Client: What surface of the target is the binder meant to cover?

Consultant: A mostly helical patch on a YfiR family protein from Methylomagnum ishizawai, with some strand and loop residues alongside. It mixes hydrophobic side chains with polar and charged ones.

Client: Here is the target sequence: MIAMVLVLITYPVSAGSDISSEYKVKAAILVNLAKFTEWPRGILADSAPLTICLVGEPIMAALLTEVSGKTIYNHEIKVLALIAAADHGFGSCQVLFMGLPASAQAETLLNKIMDRPILTVSDIPGFARQGGMIELVRKDDHLGFDINLGKARKAGLMLRAQLLALAKIIE

And here is the starting minibinder, 66 residues long: NEERKEELYEFLFAMYDLFLDFFPALIKKEGDGEEENEELIEMATKQLEYMVREMQKIIDKIDEED

Predicted structure:
């Protein structure tokens, strides 16, 4: 009897759900980061979409498509899944997320973007130190933020003070 | 200092509301079990609690200056 109860208790209920839930939290965080970022004038004209691009993260891209049509300050959210070798499409991005599967291409892609006003976000360890703007850092029960403020400023982005208060500033 | 605290309170409320605006759409996606939704809500709650705690530290510093 005790052994049967222990087996039922240890049944792996969370196997698939842990992956899905983490990606859902990251997707919500990514949208919220955009709300606390200001792009240079002329980048987000009235009624222009706020385009969130993802590289190497098809699960988050699919989840974010579920919130397509919602707005951030009257800009409709548009989601694009891109590959790192793409010739075009990055110029339309306001936000670019790079997933762990793209870690080998991250430095090359960051160099391709240079100082364009694109908010770069990733959960790749060391991302903020290699020229990315916002690194999501796994803590015990939440995600922390490492922010390369100098890189964001060089790209012409304004990160609101309340976002910076949540972050470890790199450099 | 009262104005600085009021601005931070408004920011915390707005941030909480903005986070919740997008979370219900993600939760409503079907195919999820109730245990999956409970786990998602717990993870999201922990994330929000962290964010509120960090903002509260700023508010506490302002109060110490008074």
């Amino acid at each position: 009897m005790i052994a049967m109860v222990l087996v039922l208790i240890t049944y792996p209920v969370s196997a698939g759900s842990d992956i899905s839930s983490e990606y859902k939290v990251k997707a919500a965080i990514l949208v919220n980061l955009a709300k606390f970022t200001e792009w240079p004038r002329g980048i987000l004209a009235d009624s222009a979409p706020l385009t969130i691009c993802l590289v190497g993260e098809p699960i988050m891209a699919a989840l974010l498509t579920e919130v397509s049509g919602k707005t951030i300050y009257n800009h409709e959210i548009k989601v694009l899944a891109l590959i790192a070798a793409a010739d075009h499409g990055f110029g339309s991005c306001q936000v670019l997320f790079m997933g762990l599967p793209a870690s080998a291409q991250a430095e090359t892609l960051l160099n391709k973007i240079m100082d364009r006003p694109i908010l770069t976000v990733s959960d790749i360890p060391g991302f903020a130190r290699q020229g990315g703007m916002i690194e999501l850092v796994r803590k015990d029960d939440h995600l922390g933020f490492d922010i390369n403020l100098g890189k964001a400023r060089k790209a012409g982005l304004m990160l609101r003070a309340q976002l910076l208060a949540l972050a470890k500033i790199i450099e | 200092n009262e104005e600085r605290k009021e601005e931070l309170y408004e920011f915390l409320f707005a941030m909480y509301d903005l986070f919740l605006d997008f979370f219900p759409a993600l939760i409503k996606k079907e195919g999820d079990g109730e245990e999956e939704n409970e786990e998602l809500i717990e993870m999201a709650t922990k994330q929000l609690e962290y964010m509120v705690r960090e903002m509260q530290k700023i508010i506490d510093k302002i109060d110490e200056e008074d």

How are mutations assessed?

Consultant: Structures, and any gain or loss in binding, are computed rather than measured. Each round mutates the baseline, meaning the best design so far, and is compared with it.

Client: What does F23S do, in the binder's first helix?

Consultant: Predicted binding is about the same. The starting design has no reliable placement on the target, so there are no old contacts to compare, and the small, polar Ser23 makes no consistent contact. The baseline stays.

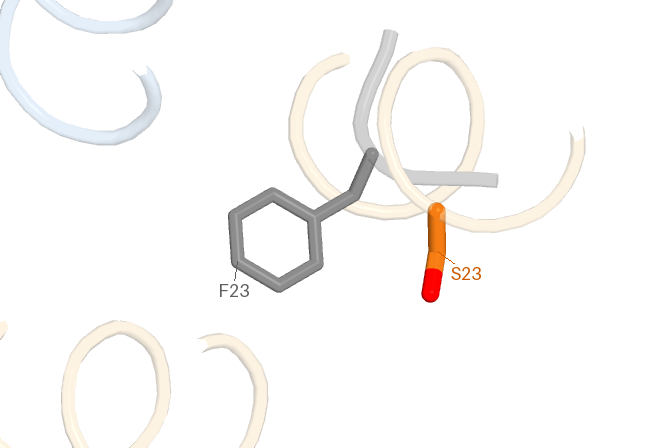
F23S with the old binder laid onto the new pose, the old side chain gray and the new one orange; target residues, blue in close-ups, are too distant to appear here. These views use one predicted model apiece and draw its polar contacts as dashes; the description keeps to bonds found in a majority of the models.

Client: And L40R, in the second helix?

Consultant: It is a poorer predicted binder, so it is dropped. A hydrophobic side chain becomes long and positive, but neither version docks convincingly, so contacts cannot explain the loss.

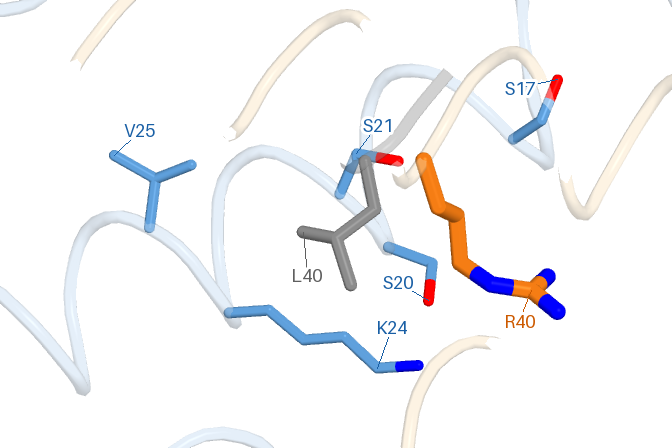
L40R with target Ser17, Ser20, Ser21, Lys24 and Val25.

Client: What about M15F, F22Y and Q47V together?

Consultant: They come out behind in the prediction and are discarded. The first helix gains a ring and a hydroxyl, while the second loses an amide. The pose remains uncertain, and no single mutation can be blamed.

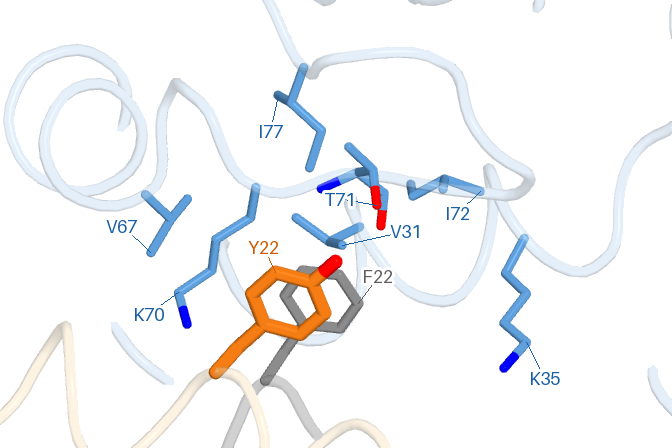
F22Y with target residues including Val31, Lys35, Val67 and Lys70.

Client: How does L18W fare?

Consultant: Predicted binding is essentially unchanged. A bulky indole on the first helix leaves the placement unresolved, and the baseline keeps Leu18.

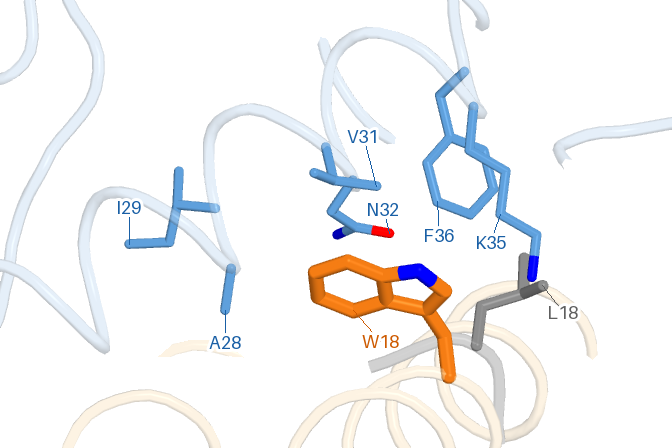
L18W with target residues including Val31, Asn32, Lys35 and Phe36.

Client: Suppose F22P, D32E and Q47K are combined?

Consultant: Predicted binding is weaker, and none is kept. They alter the first helix, the loop and the second helix, respectively. Proline may disrupt its helix, but it is not tested alone, and there is no dependable pose to interpret.

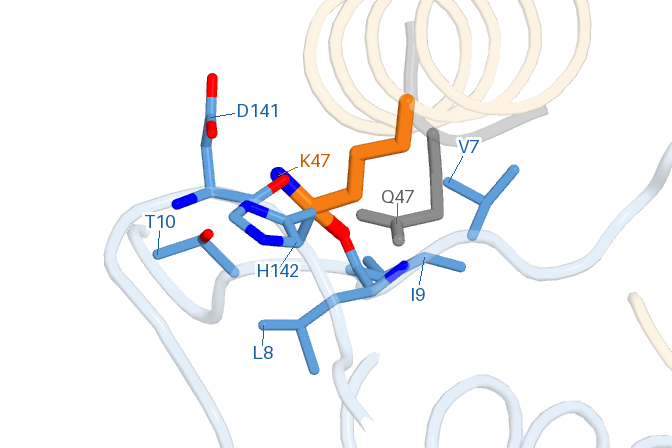
Q47K, with the old binder laid onto the new pose, near target Val7 through Thr10, Asp141 and His142.

Client: What happens with K29R?

Consultant: It comes out level in the prediction. Arg29, on the first helix, preserves the positive charge and rests against target Leu63, but that contact brings no clear advantage. Lys29 stays.

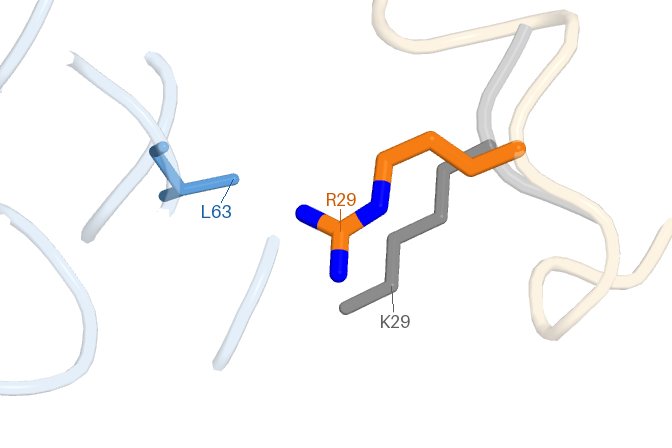
K29R beside target Leu63, with the old binder laid onto the new pose.

Client: And F23I?

Consultant: It is a comparable predicted binder and is not adopted. The branched, hydrophobic Ile23 only grazes target Lys24 and Ala28, perhaps too lightly to matter.

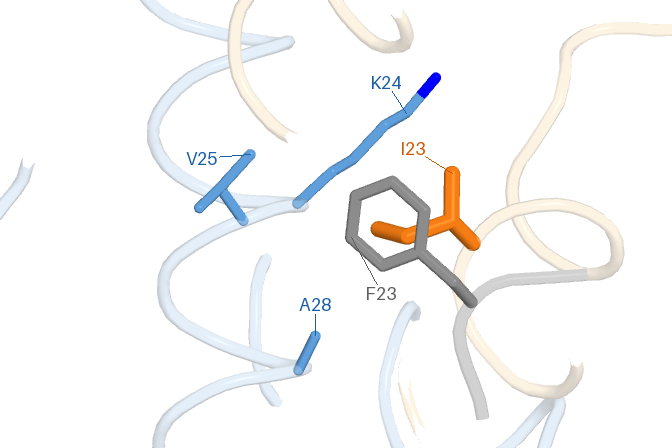
F23I with target Lys24, Val25 and Ala28.

Client: What does K46R do?

Consultant: Predicted binding holds steady. One positive side chain replaces another on the second helix, still without a settled pose. The baseline is unchanged.

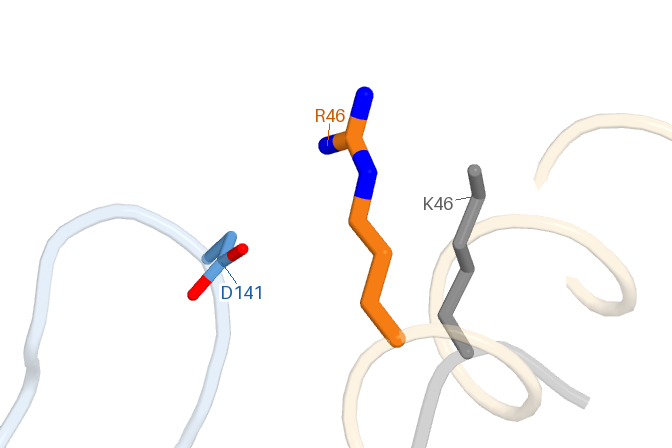
K46R with target Asp141.

Client: And next door, Q47H?

Consultant: This one falls behind in the prediction, so the binder retains Gln47. An imidazole ring replaces a flexible amide, but with both placements uncertain, contacts offer no explanation.

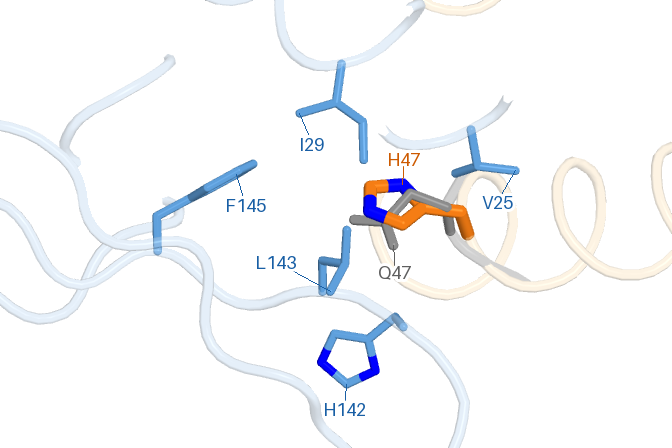
Q47H with target Val25, Ile29, His142, Leu143 and Phe145.

Client: How about E54V?

Consultant: The prediction is roughly a tie. Trading a negative charge on the second helix for a small hydrophobic group yields no trustworthy pose, and Glu54 remains.

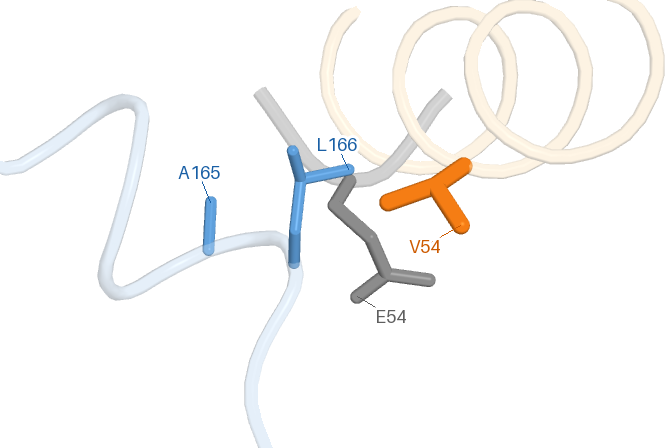
E54V with target Ala165 and Leu166.

Client: What does F22Y do alone?

Consultant: Predicted binding is much the same, the docking is still unclear, and the mutation is left out. This suggests that the added hydroxyl alone does not account for the loss seen alongside M15F and Q47V.

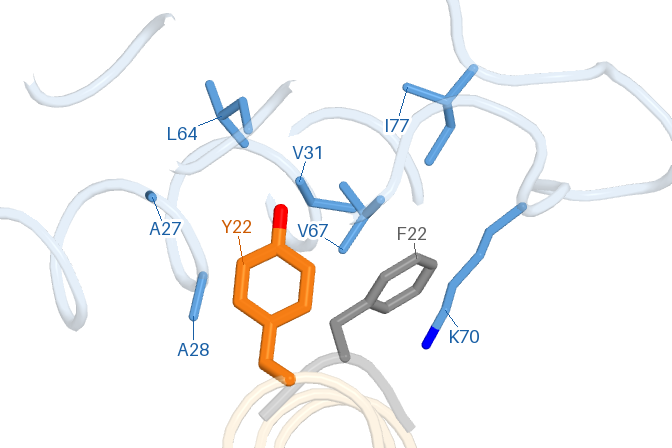
F22Y with target residues including Ala28, Val31, Val67 and Lys70.

Client: And F22I?

Consultant: It is neither a better nor a poorer predicted binder. Swapping the ring for a branched aliphatic group does not settle the pose, and the baseline stands.

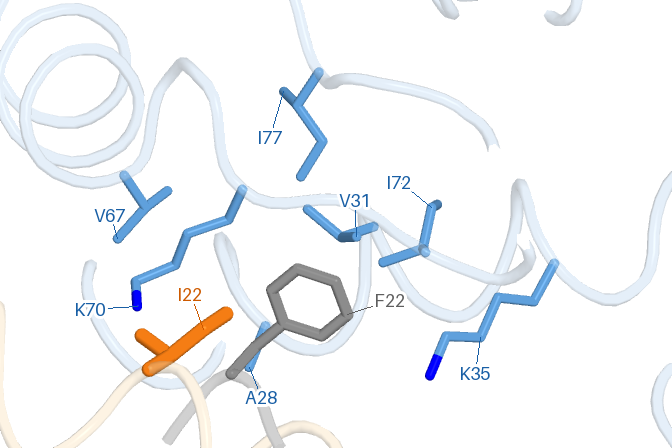
F22I with target residues including Ala28, Val31, Val67 and Ile72.

Client: What about F11W, earlier in the first helix?

Consultant: Predicted binding hardly moves. The larger aromatic leaves the binder without a clear position on the target, so the starting design is still the baseline.

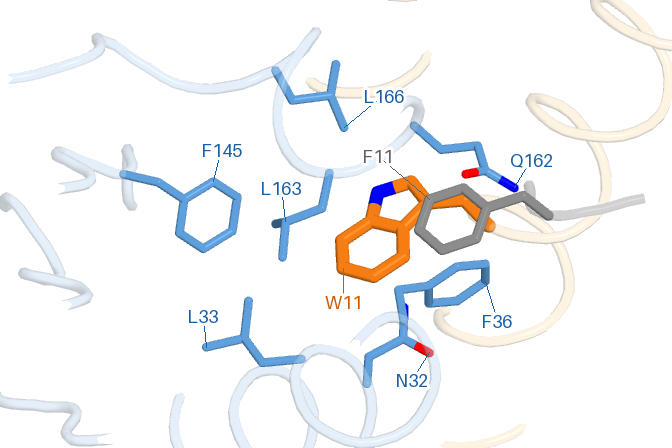
F11W, with the old binder laid onto the new pose, among target residues including Leu33, Phe36, Phe145 and Leu166.

Client: How does L26F fare?

Consultant: Predicted binding is far stronger, and this becomes the baseline. With leucine there is no reliable pose. Now Phe26, on the first helix, packs against target Lys24, Ala27, Leu63 and Val67, and makes a backbone hydrogen bond with Lys24. Those helical residues offer a largely hydrophobic surface, counting lysine's hydrocarbon stem. A broad, rigid ring plausibly fills it better than leucine and anchors the binder.

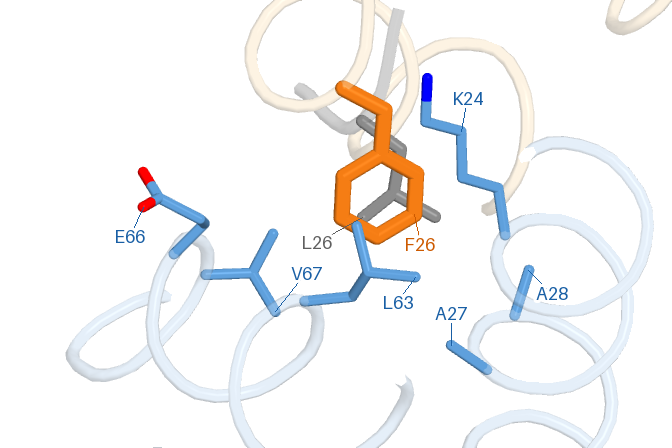
L26F with target Lys24, Ala27, Ala28, Leu63, Glu66 and Val67.

Client: What does Y50W do on that baseline?

Consultant: It comes out ahead in the prediction and is carried forward. Tyr50, on the second helix, leans only on target His142. Trp50 keeps that contact, adds a hydrogen bond to it, and reaches target Gly144, Phe145 and Leu166. The indole offers both a wider hydrophobic face and an NH donor, which probably suits this partly polar patch.

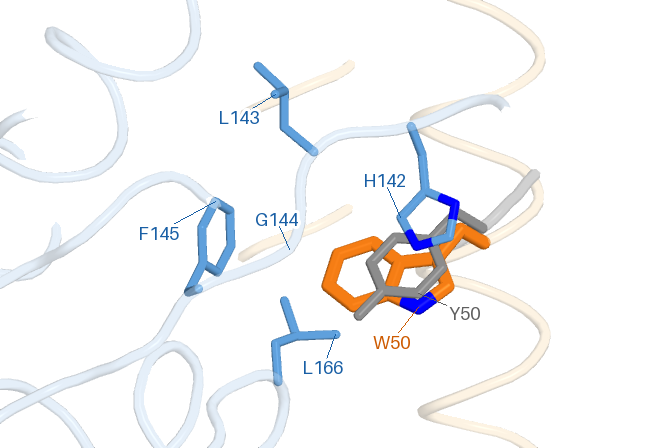
Y50W with target His142, Leu143, Gly144, Phe145 and Leu166.

Client: And M43F, on the same helix?

Consultant: It is a better predicted binder and becomes the baseline. Met43 touches target Ser21 and Glu22. Phe43 gives up Ser21, keeps Glu22, and adds target Val25, Arg138, His142 and Leu143. The ring seems to help by bridging a target helix and the neighbouring strands and loop.

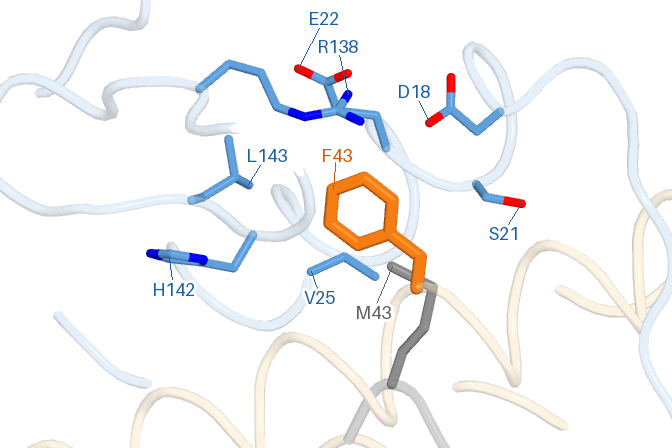
M43F with target residues including Glu22, Val25, Arg138, His142 and Leu143.

Client: What about F22L, A25T and E30S together, all in the first helix?

Consultant: Predicted binding is stronger, and all three are kept. Leu22 retains the old phenylalanine's contacts with target Ala28, Val67 and Lys70, but loses Val31. Thr25 sits against target Glu66 and Val67, which alanine only brushes. Ser30 hydrogen bonds to target Lys24, whereas Glu30 has no lasting contact.

Elsewhere, binder Phe23 gains packing against target Lys24, and binder Gln47 loses touch with target Ile29. Closer packing and the new hydrogen bond may outweigh the losses, but no mutation can be credited separately.

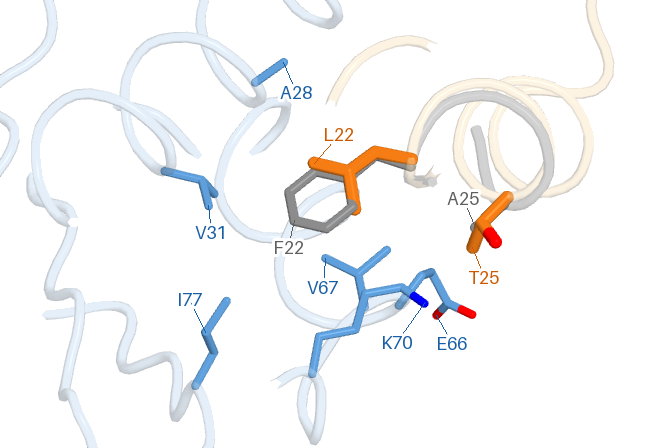
F22L and A25T with target Ala28, Val31, Glu66, Val67, Lys70 and Ile77.

Client: Which design is best overall?

Consultant: The one carrying F22L, A25T, L26F, E30S, M43F and Y50W. It is a far better predicted binder than the start, with a confidently modelled interface. Its sequence is: NEERKEELYEFLFAMYDLFLDLFPTFIKKSGDGEEENEELIEFATKQLEWMVREMQKIIDKIDEED

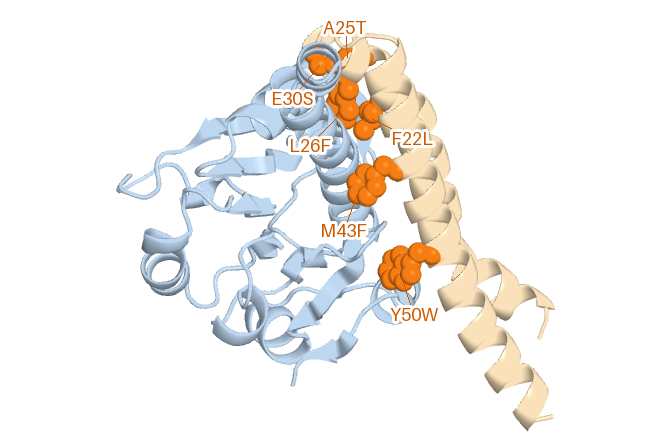
The whole final complex, with the target pale blue, the binder pale orange and side chains that differ from the start as orange spheres.

Client: So what does this target want from a binder?

Consultant: The predictions favor two helices with well-placed aromatics: Phe26 against target Ala27, Leu63 and Val67, Phe43 against target Val25, Arg138 and Leu143, and Trp50 against target His142, Phe145 and Leu166. The binder's original Phe11 nestles among target Leu33, Phe36 and Phe145, while its Met15, Leu18 and Phe19 extend the hydrophobic face. Moderately sized Leu22 and Thr25 on the binder cover target Val67.

They also favor polar partners around that core. Binder Asp21, Lys29 and Asp32 form salt bridges with target Lys70, Glu66 and Lys24, respectively, and binder Ser30 also hydrogen bonds to Lys24.

Client: And what should be avoided?

Consultant: The predictions disfavor arginine at binder position 40. Leu40 ends up against target Ser21 and Lys24, so charge repulsion is a possible reason. They also favor keeping binder Gln47, which in the final model hydrogen bonds to the backbone of target Leu143. Every design replacing it has weaker predicted binding, though only histidine is tested alone. Both explanations are tentative, since those rounds lack a reliable pose.

Bulk alone is not rewarded either, as tryptophan at binder position 11 or 18 makes little difference to the starting design. The predictions favor larger rings at positions 26, 43 and 50, where each spans several target residues.